# Mutating a minibinder against an Aspergillus Y3-like protein

Target, a glycan binding protein Y3-like domain-containing protein from Aspergillus (possibly a single domain): MYFTGLSVLAVALALPNFALSKPHCESSAVEPWRYEAGRSAAAHGIDKWCNNIAPSRFNAEQEVKICLEVDAGSRNLNLWFKNTNHHKADLSIDYCKSLLKAIVDSCTGVGYDNTNSGWYGRAYSANTCIV

Starting binder, 63 residues: MKVDVEVTKTKDGYRIKSTRDLPEKYKEKLKELPDGMFRVSVWDKDGDPDDPMRFLRPPKDED

Here is the predicted structure of the unmutated complex.
Amino acid sequence: MYFTGLSVLAVALALPNFALSKPHCESSAVEPWRYEAGRSAAAHGIDKWCNNIAPSRFNAEQEVKICLEVDAGSRNLNLWFKNTNHHKADLSIDYCKSLLKAIVDSCTGVGYDNTNSGWYGRAYSANTCIV
Amino acid sequence: MKVDVEVTKTKDGYRIKSTRDLPEKYKEKLKELPDGMFRVSVWDKDGDPDDPMRFLRPPKDED
Repeated sequence: MYFTGLSVLAVALALPNFALSKPHCESSAVEPWRYEAGRSAAAHGIDKWCNNIAPSRFNAEQEVKICLEVDAGSRNLNLWFKNTNHHKADLSIDYCKSLLKAIVDSCTGVGYDNTNSGWYGRAYSANTCIV
Repeated sequence: MKVDVEVTKTKDGYRIKSTRDLPEKYKEKLKELPDGMFRVSVWDKDGDPDDPMRFLRPPKDED
């Protein structure tokens, strides 16, 4: 076998579509993150949340919702994370961050992603806790 | 099982309000979370009432 110079790395690079599940954006945001500072504040809140709740194991269909203050207390970031499998599943720090940040990066203030990998996430920018 | 927790950091320390008694190890974990007020709501139909914040423990502690 000689022409199969396909390395594992080359195959891995051919899967840049790890973001194949796409966030669904909603237009009813109370406090859109319309500017770079607002998105950055949401991303920092997601980092703090994920760094503290992962790695972790969720029971089947377990949902965790959080509301936290971001942007020097000027707004609330409401986050949902649910294991949609019918079995236990592990949440890594990196996946927690990438799923939620993709929503922030893709949407103007509210969005969700019901992934095909067994996780549901939602982010909602507001001036109050709705969770 | 559903558990709601509200944590407020103030200049006087931490206040934790919870709809269920929390083991001290989880209270300490919650104090490490971001400054300011935050709320956590957990819904877990298979949850253990003696270990209501199980998801905060690393998978290795499940044995």

The site centers on a target strand, which the binder's third strand joins through backbone hydrogen bonds to target E63, K65 and C67. Alongside lies a hydrophobic patch of target W49, I53, F58, V64 and I66. The binder's first helix meets target N52.

All structures and effects here are computational predictions, without experimental confirmation. Each variant is built from and compared with the current lead, initially the starting binder. Residues belong to the binder unless marked as the target's.

## M37I+S41H

M37 rests on target C129, and S41 pairs with target K65. Together, these mutations raise a flag: a large predicted affinity loss. No reliable complex emerges, so contacts cannot explain why.

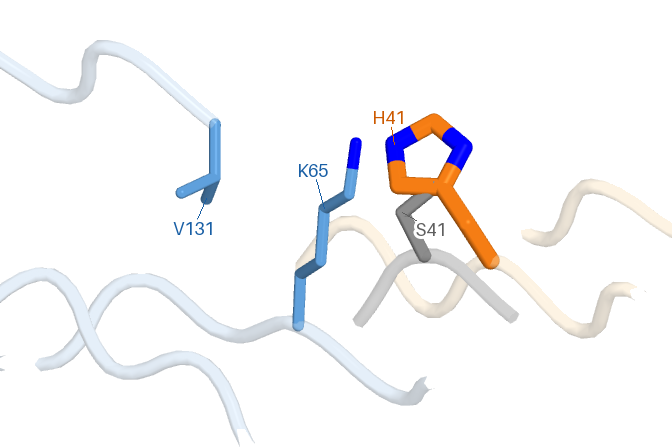
S41H near target K65 and V131, with the old side chain gray, the new one orange and target residues blue. Throughout, dashed lines are the polar contacts of just the one model drawn; some don't hold up in repeat predictions, and the text doesn't count them.

## F55E+E62F

F55 nestles against target I53, F58 and V64, while E62 has no steady partner. Once F55E+E62F is introduced, predicted binding becomes much weaker, and the binder's placement is uncertain. Burying a carboxylate among hydrophobic residues is a plausible cause.

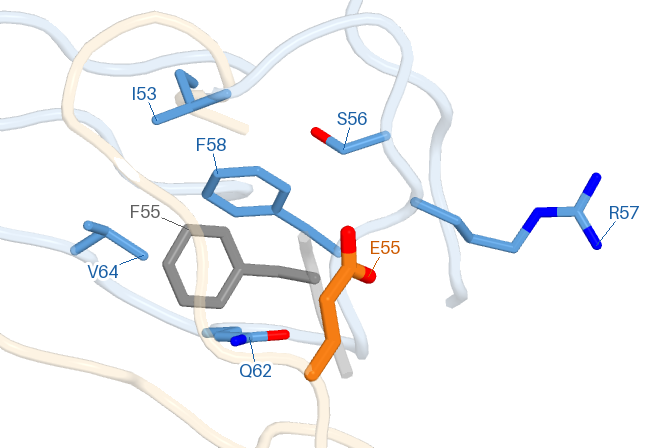
F55E overlaid on the earlier pose, near target I53, F58 and V64.

## K29E+R39Y+L56F

K29 hydrogen-bonds to the backbone of target N52, R39 pairs with target C67, and L56 contacts target I53. If edited this way, the binder is expected to bind far less strongly. It finds no convincing pose; altered charge or aromatic bulk could be responsible.

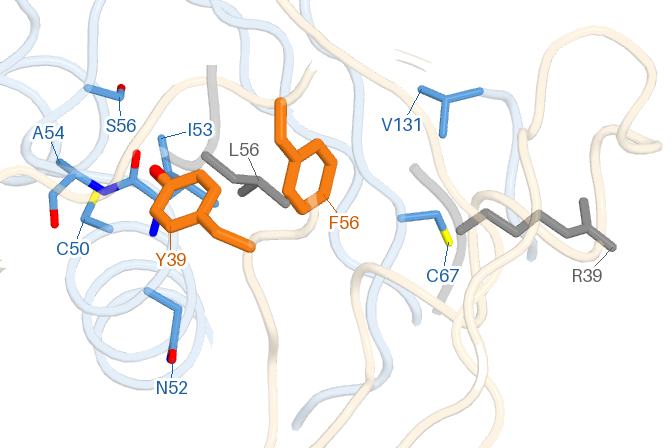
R39Y and L56F overlaid on the earlier pose, near target I53, C67 and V131.

## M37I+F38V

These third-strand neighbors lie against target C129 and L68, respectively. The prediction flags an affinity gain, and this variant becomes the current lead. Both new residues only graze target C67 and L68, so contacts do not explain the gain. Their β-branched side chains may favor the strand conformation needed for pairing.

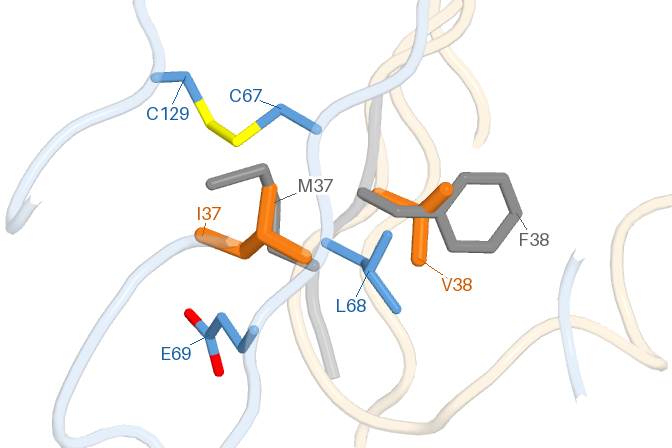
M37I and F38V with target C67, L68, E69 and C129.

## T19S+D46G

Of these loop residues, T19 has no steady target contact and D46 leans on target N59. Once both change, the modelled binder becomes much weaker, with no dependable pose. Glycine may loosen the loop following the paired strand, though T19S could contribute.

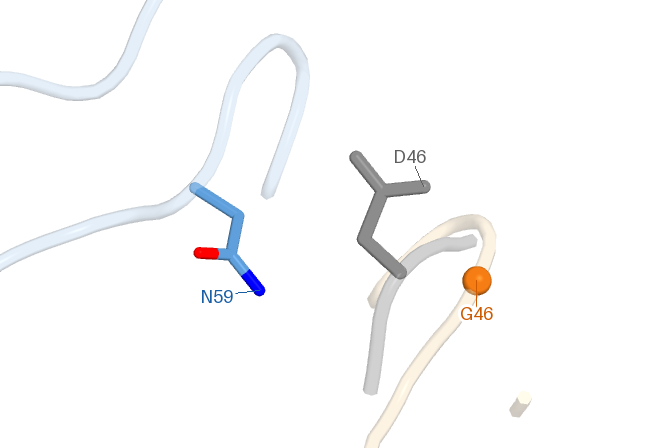
D46G beside target N59.

## G36A+P59V

G36 brushes target E69, while loop residue P59 sits against target P55, S56, R57 and D90. With these mutations, the binder is predicted to bind less strongly. A36 gains a backbone hydrogen bond with target E69, but V59 merely skims target N52. Losing proline's packing may outweigh this and other new bonds.

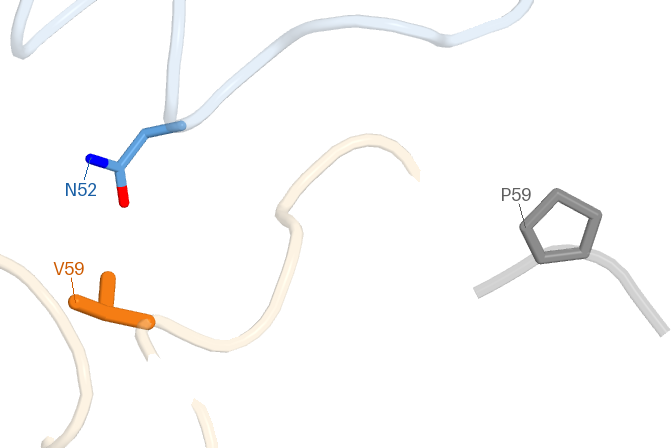
P59V near target N52, with the old binder overlaid on the new pose.

## K2S+P34A+D46G

K2 lacks a steady partner, P34 contacts target K48, and D46 contacts target N59. The flag here is a predicted affinity loss. None of the replacements holds a target contact, and a new salt bridge from D63 to target K88 apparently cannot compensate.

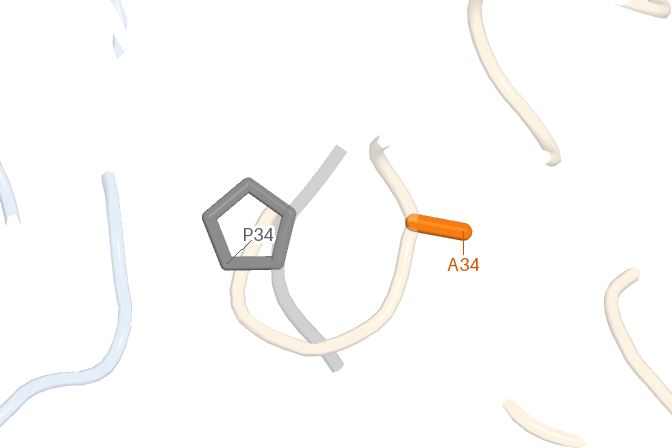
P34A, with the old binder overlaid on the new pose and no target residue close enough to draw.

## L33M+V38D

L33, in the helix, meets target N52, and V38 lightly touches target C67 and L68. Once mutated, the binder is computed to be far weaker and cannot be placed reliably. Aspartate suits strands poorly and would put charge near target L68, which may explain the loss.

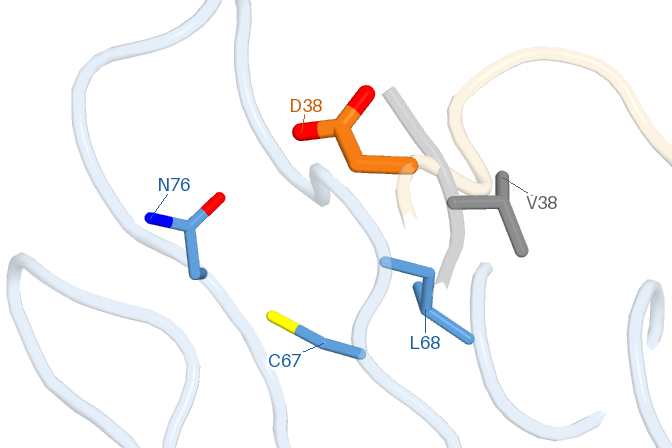
V38D with target C67, L68 and N76.

## R57K+P59E

Binder R57 grazes target P55 and S56, where P59 also packs. If both are replaced, the binder is expected to hold less tightly. E59 has no steady contact and F55 leaves target F58, although K45 gains a salt bridge to target E61. Proline's rigidity may help position this loop.

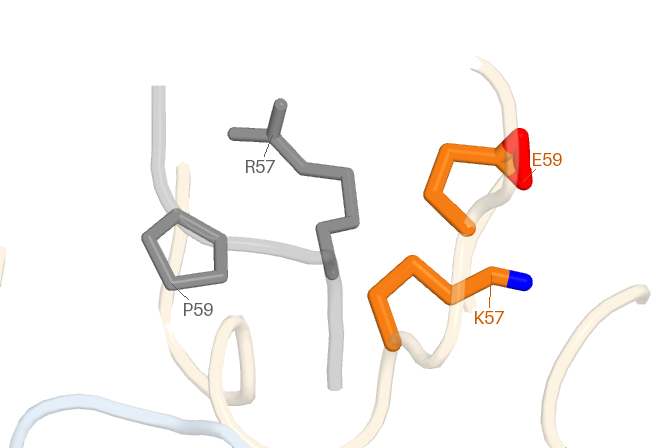
P59E and R57K, with the old binder overlaid on the new pose and no target residue close enough to draw.

## V40E+D46W+K60L

V40 sits on target I66, D46 meets target N59, and K60 brushes target R57. This combination is flagged for a large predicted affinity loss and yields no trustworthy complex. A charge facing the hydrophobic patch is one likely contributor.

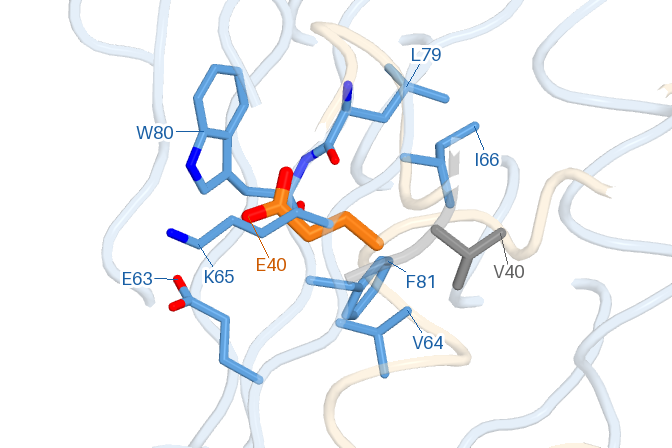
V40E overlaid on the earlier pose, near target V64, I66 and F81.

## I37T+V38L+F55Y

I37 and V38 skim target C67 and L68, while F55 occupies the hydrophobic patch. Once all three change, predicted binding is much weaker and the pose is unresolved. Tyrosine's hydroxyl may be costly to bury, and leucine gives up β-branching; their effects cannot be separated from I37T.

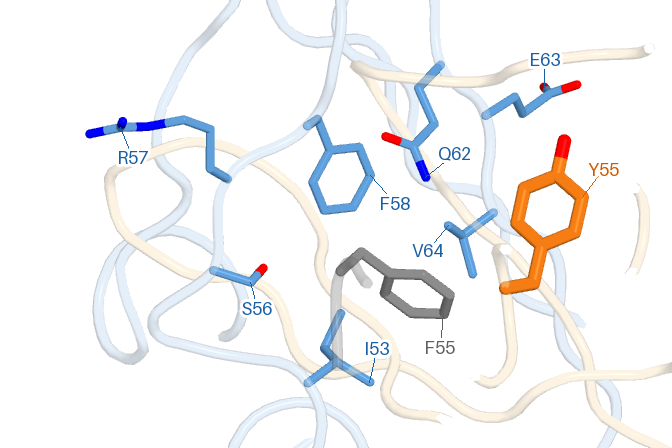
F55Y overlaid on the earlier pose, near target I53, F58 and V64.

## I37K+D44T+P58W

D44 hydrogen-bonds to target N59 and contacts target Q62. I37 grazes target C67 and L68, and P58 grazes target P55. Edited this way, the binder is expected to bind far less strongly, with no clear placement. Threonine may fail to reproduce aspartate's hydrogen bond.

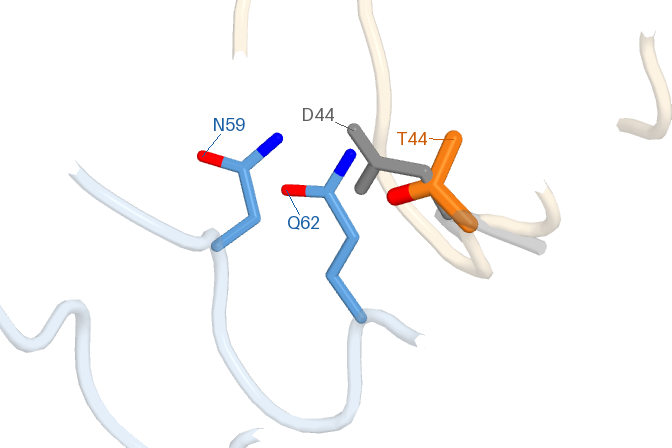
D44T with target N59 and Q62.

## D35N+V40T+P58Y

D35 has no steady partner, V40 contacts target I66, and P58 brushes target P55. The prediction flags a large affinity loss. T40 keeps its contact and hydrogen-bonds to the backbone of target K65, but P59 leaves target P55 and S56. Added polarity at the patch, or a loop disturbed by Y58, may be the cost.

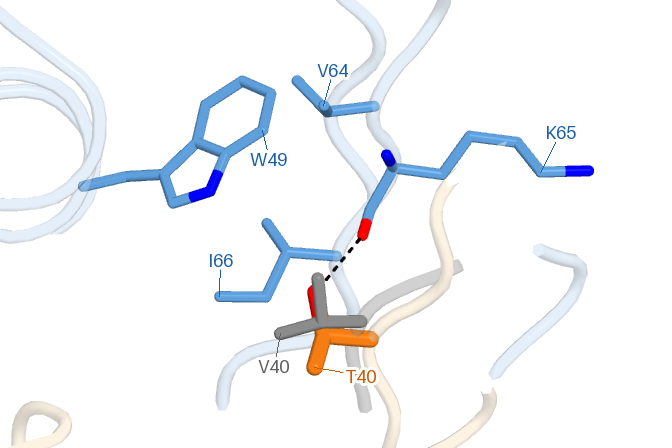
V40T with target W49, V64, K65 and I66.

## K29S+I37L+D44E

K29 and D44 hydrogen-bond to target N52 and N59, respectively, while I37 skims the target strand. Once these mutations are introduced, the modelled binder becomes far weaker and has no settled pose. Changing side-chain length may disrupt both hydrogen bonds, even though glutamate preserves the charge.

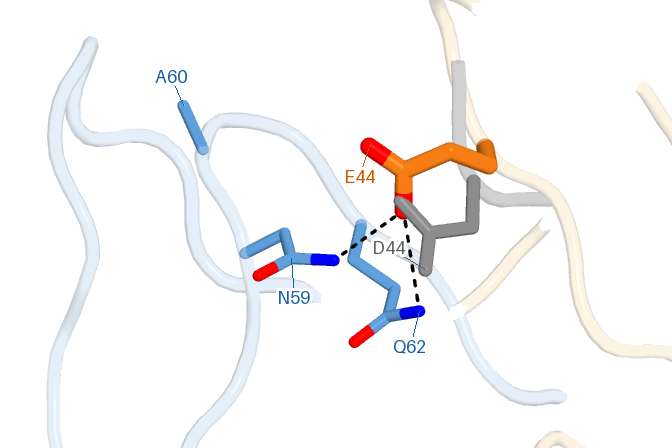
D44E with target N59, A60 and Q62.

## V40F+L56F+P59M

V40 contacts target I66, L56 grazes target I53, and P59 lies against target P55, S56, R57 and D90. If all three are enlarged, the binder is predicted to bind much less strongly. Yet F40 adds target W49, F56 presses on target I53, and M59 retains proline's partners. D46 loses target N59, but contacts otherwise explain little; the extra bulk may strain the fit.

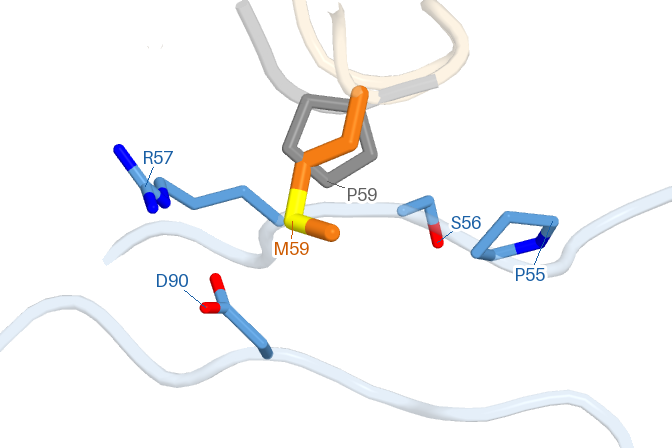
P59M with target P55, S56, R57 and D90.

## P34A+S41H+R57Q

P34 touches target K48, S41 pairs with target K65, and binder R57 brushes target P55 and S56. The flag is a large predicted affinity gain, making this variant, which retains M37I+F38V, the current lead.

H41 preserves the backbone pairing and reaches target V131, while Q57 stays peripheral. A34 loses its contact, but L33 now packs against and hydrogen-bonds to target K48, and K29 adds a hydrogen bond to target N52. Removing proline may let the helix end settle closer. Both S41H and P34A appeared in losing variants, so their effects may depend on context, and no single mutation earns the credit.

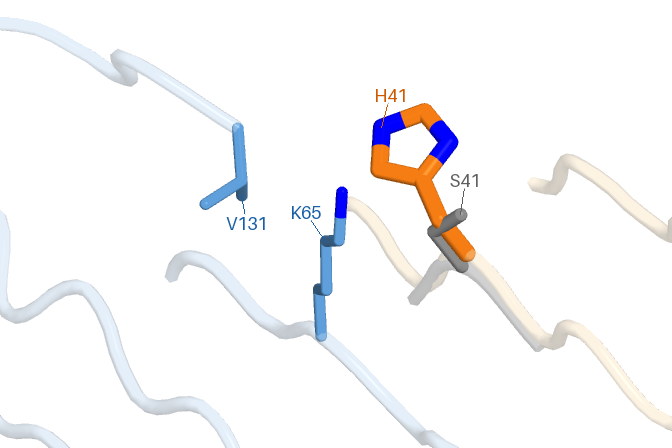
S41H with target K65 and V131.

## D35E+Q57M

D35 now forms a salt bridge with target K48, and Q57 grazes target P55, S56 and R57. Once both are mutated, predicted binding is about as tight as before, and the current lead stays. E35 keeps the bridge and M57 remains peripheral, suggesting tolerant positions, although P59 loses target D90.

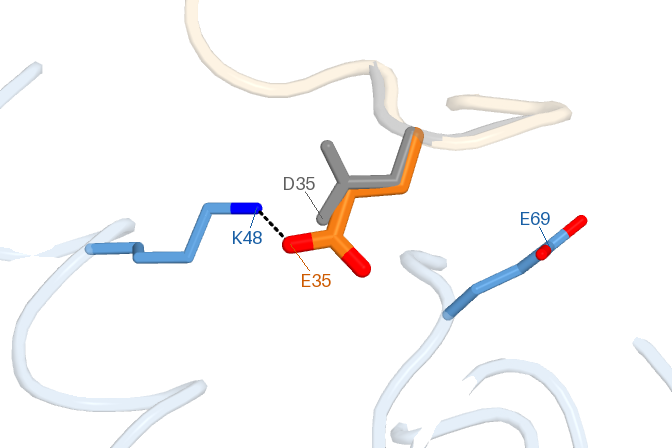
D35E with target K48 and E69.

## L33W+R39F

L33 fits against target K48, W49 and N52, and R39 pairs with target C67. If given these aromatics, the binder is expected to bind far less strongly. W33 reaches target I53 and hydrogen-bonds to target N52, and F39 adds target V131. However, K29 loses its hold on target N52, suggesting that tryptophan displaces the helix.

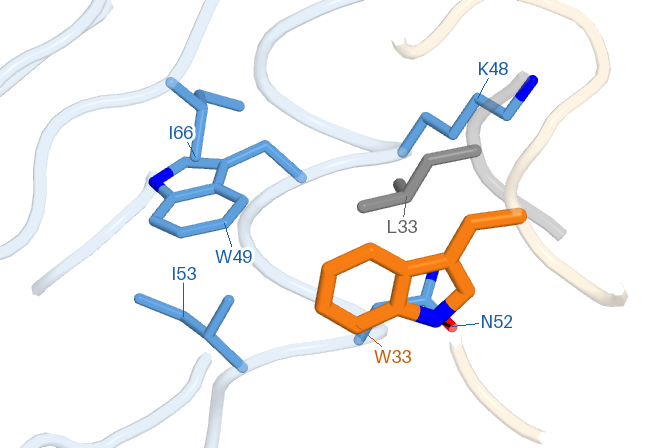
L33W with target K48, W49, N52 and I53.

## The resulting design

The best design carries P34A+M37I+F38V+S41H+R57Q and is predicted to bind far better than the starting binder, with a confidently modelled interface.

Final sequence: MKVDVEVTKTKDGYRIKSTRDLPEKYKEKLKELADGIVRVHVWDKDGDPDDPMRFLQPPKDED

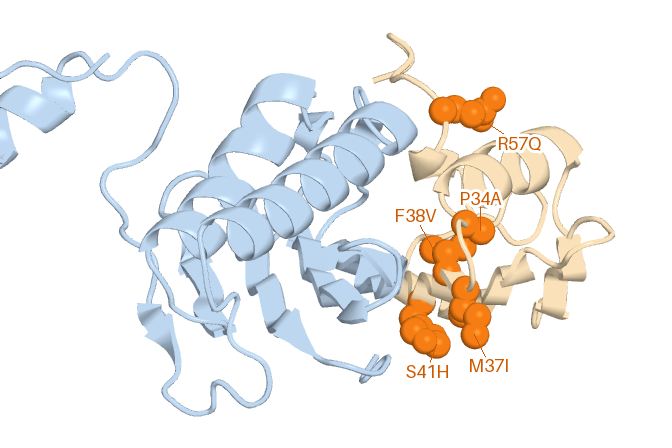
The final complex, with the target pale blue, the binder pale orange and mutated side chains as orange spheres.

## What this target wants

The predictions favor a strand whose backbone at positions 39, 41 and 43 pairs with target C67, K65 and E63. Compact β-branched residues suit positions 37, 38, 40 and 42, with the valines covering target I66 and V64, while histidine at 41 can reach target V131. F55 supplies a nonpolar ring to the hydrophobic patch, supported by L56.

Around this core, the models favor K29 and L33 against the target helix, an acid at 35 near target K48, aspartates at 44 and 46 beside target N59, and proline at 59.

They disfavor variants with charge or hydroxyls at 40 and 55, aspartate at 38, or aromatic bulk at 33, 39, 40 and 56. These mutations always came with others, so each warning is an inference. Added contacts alone do not ensure better predicted binding.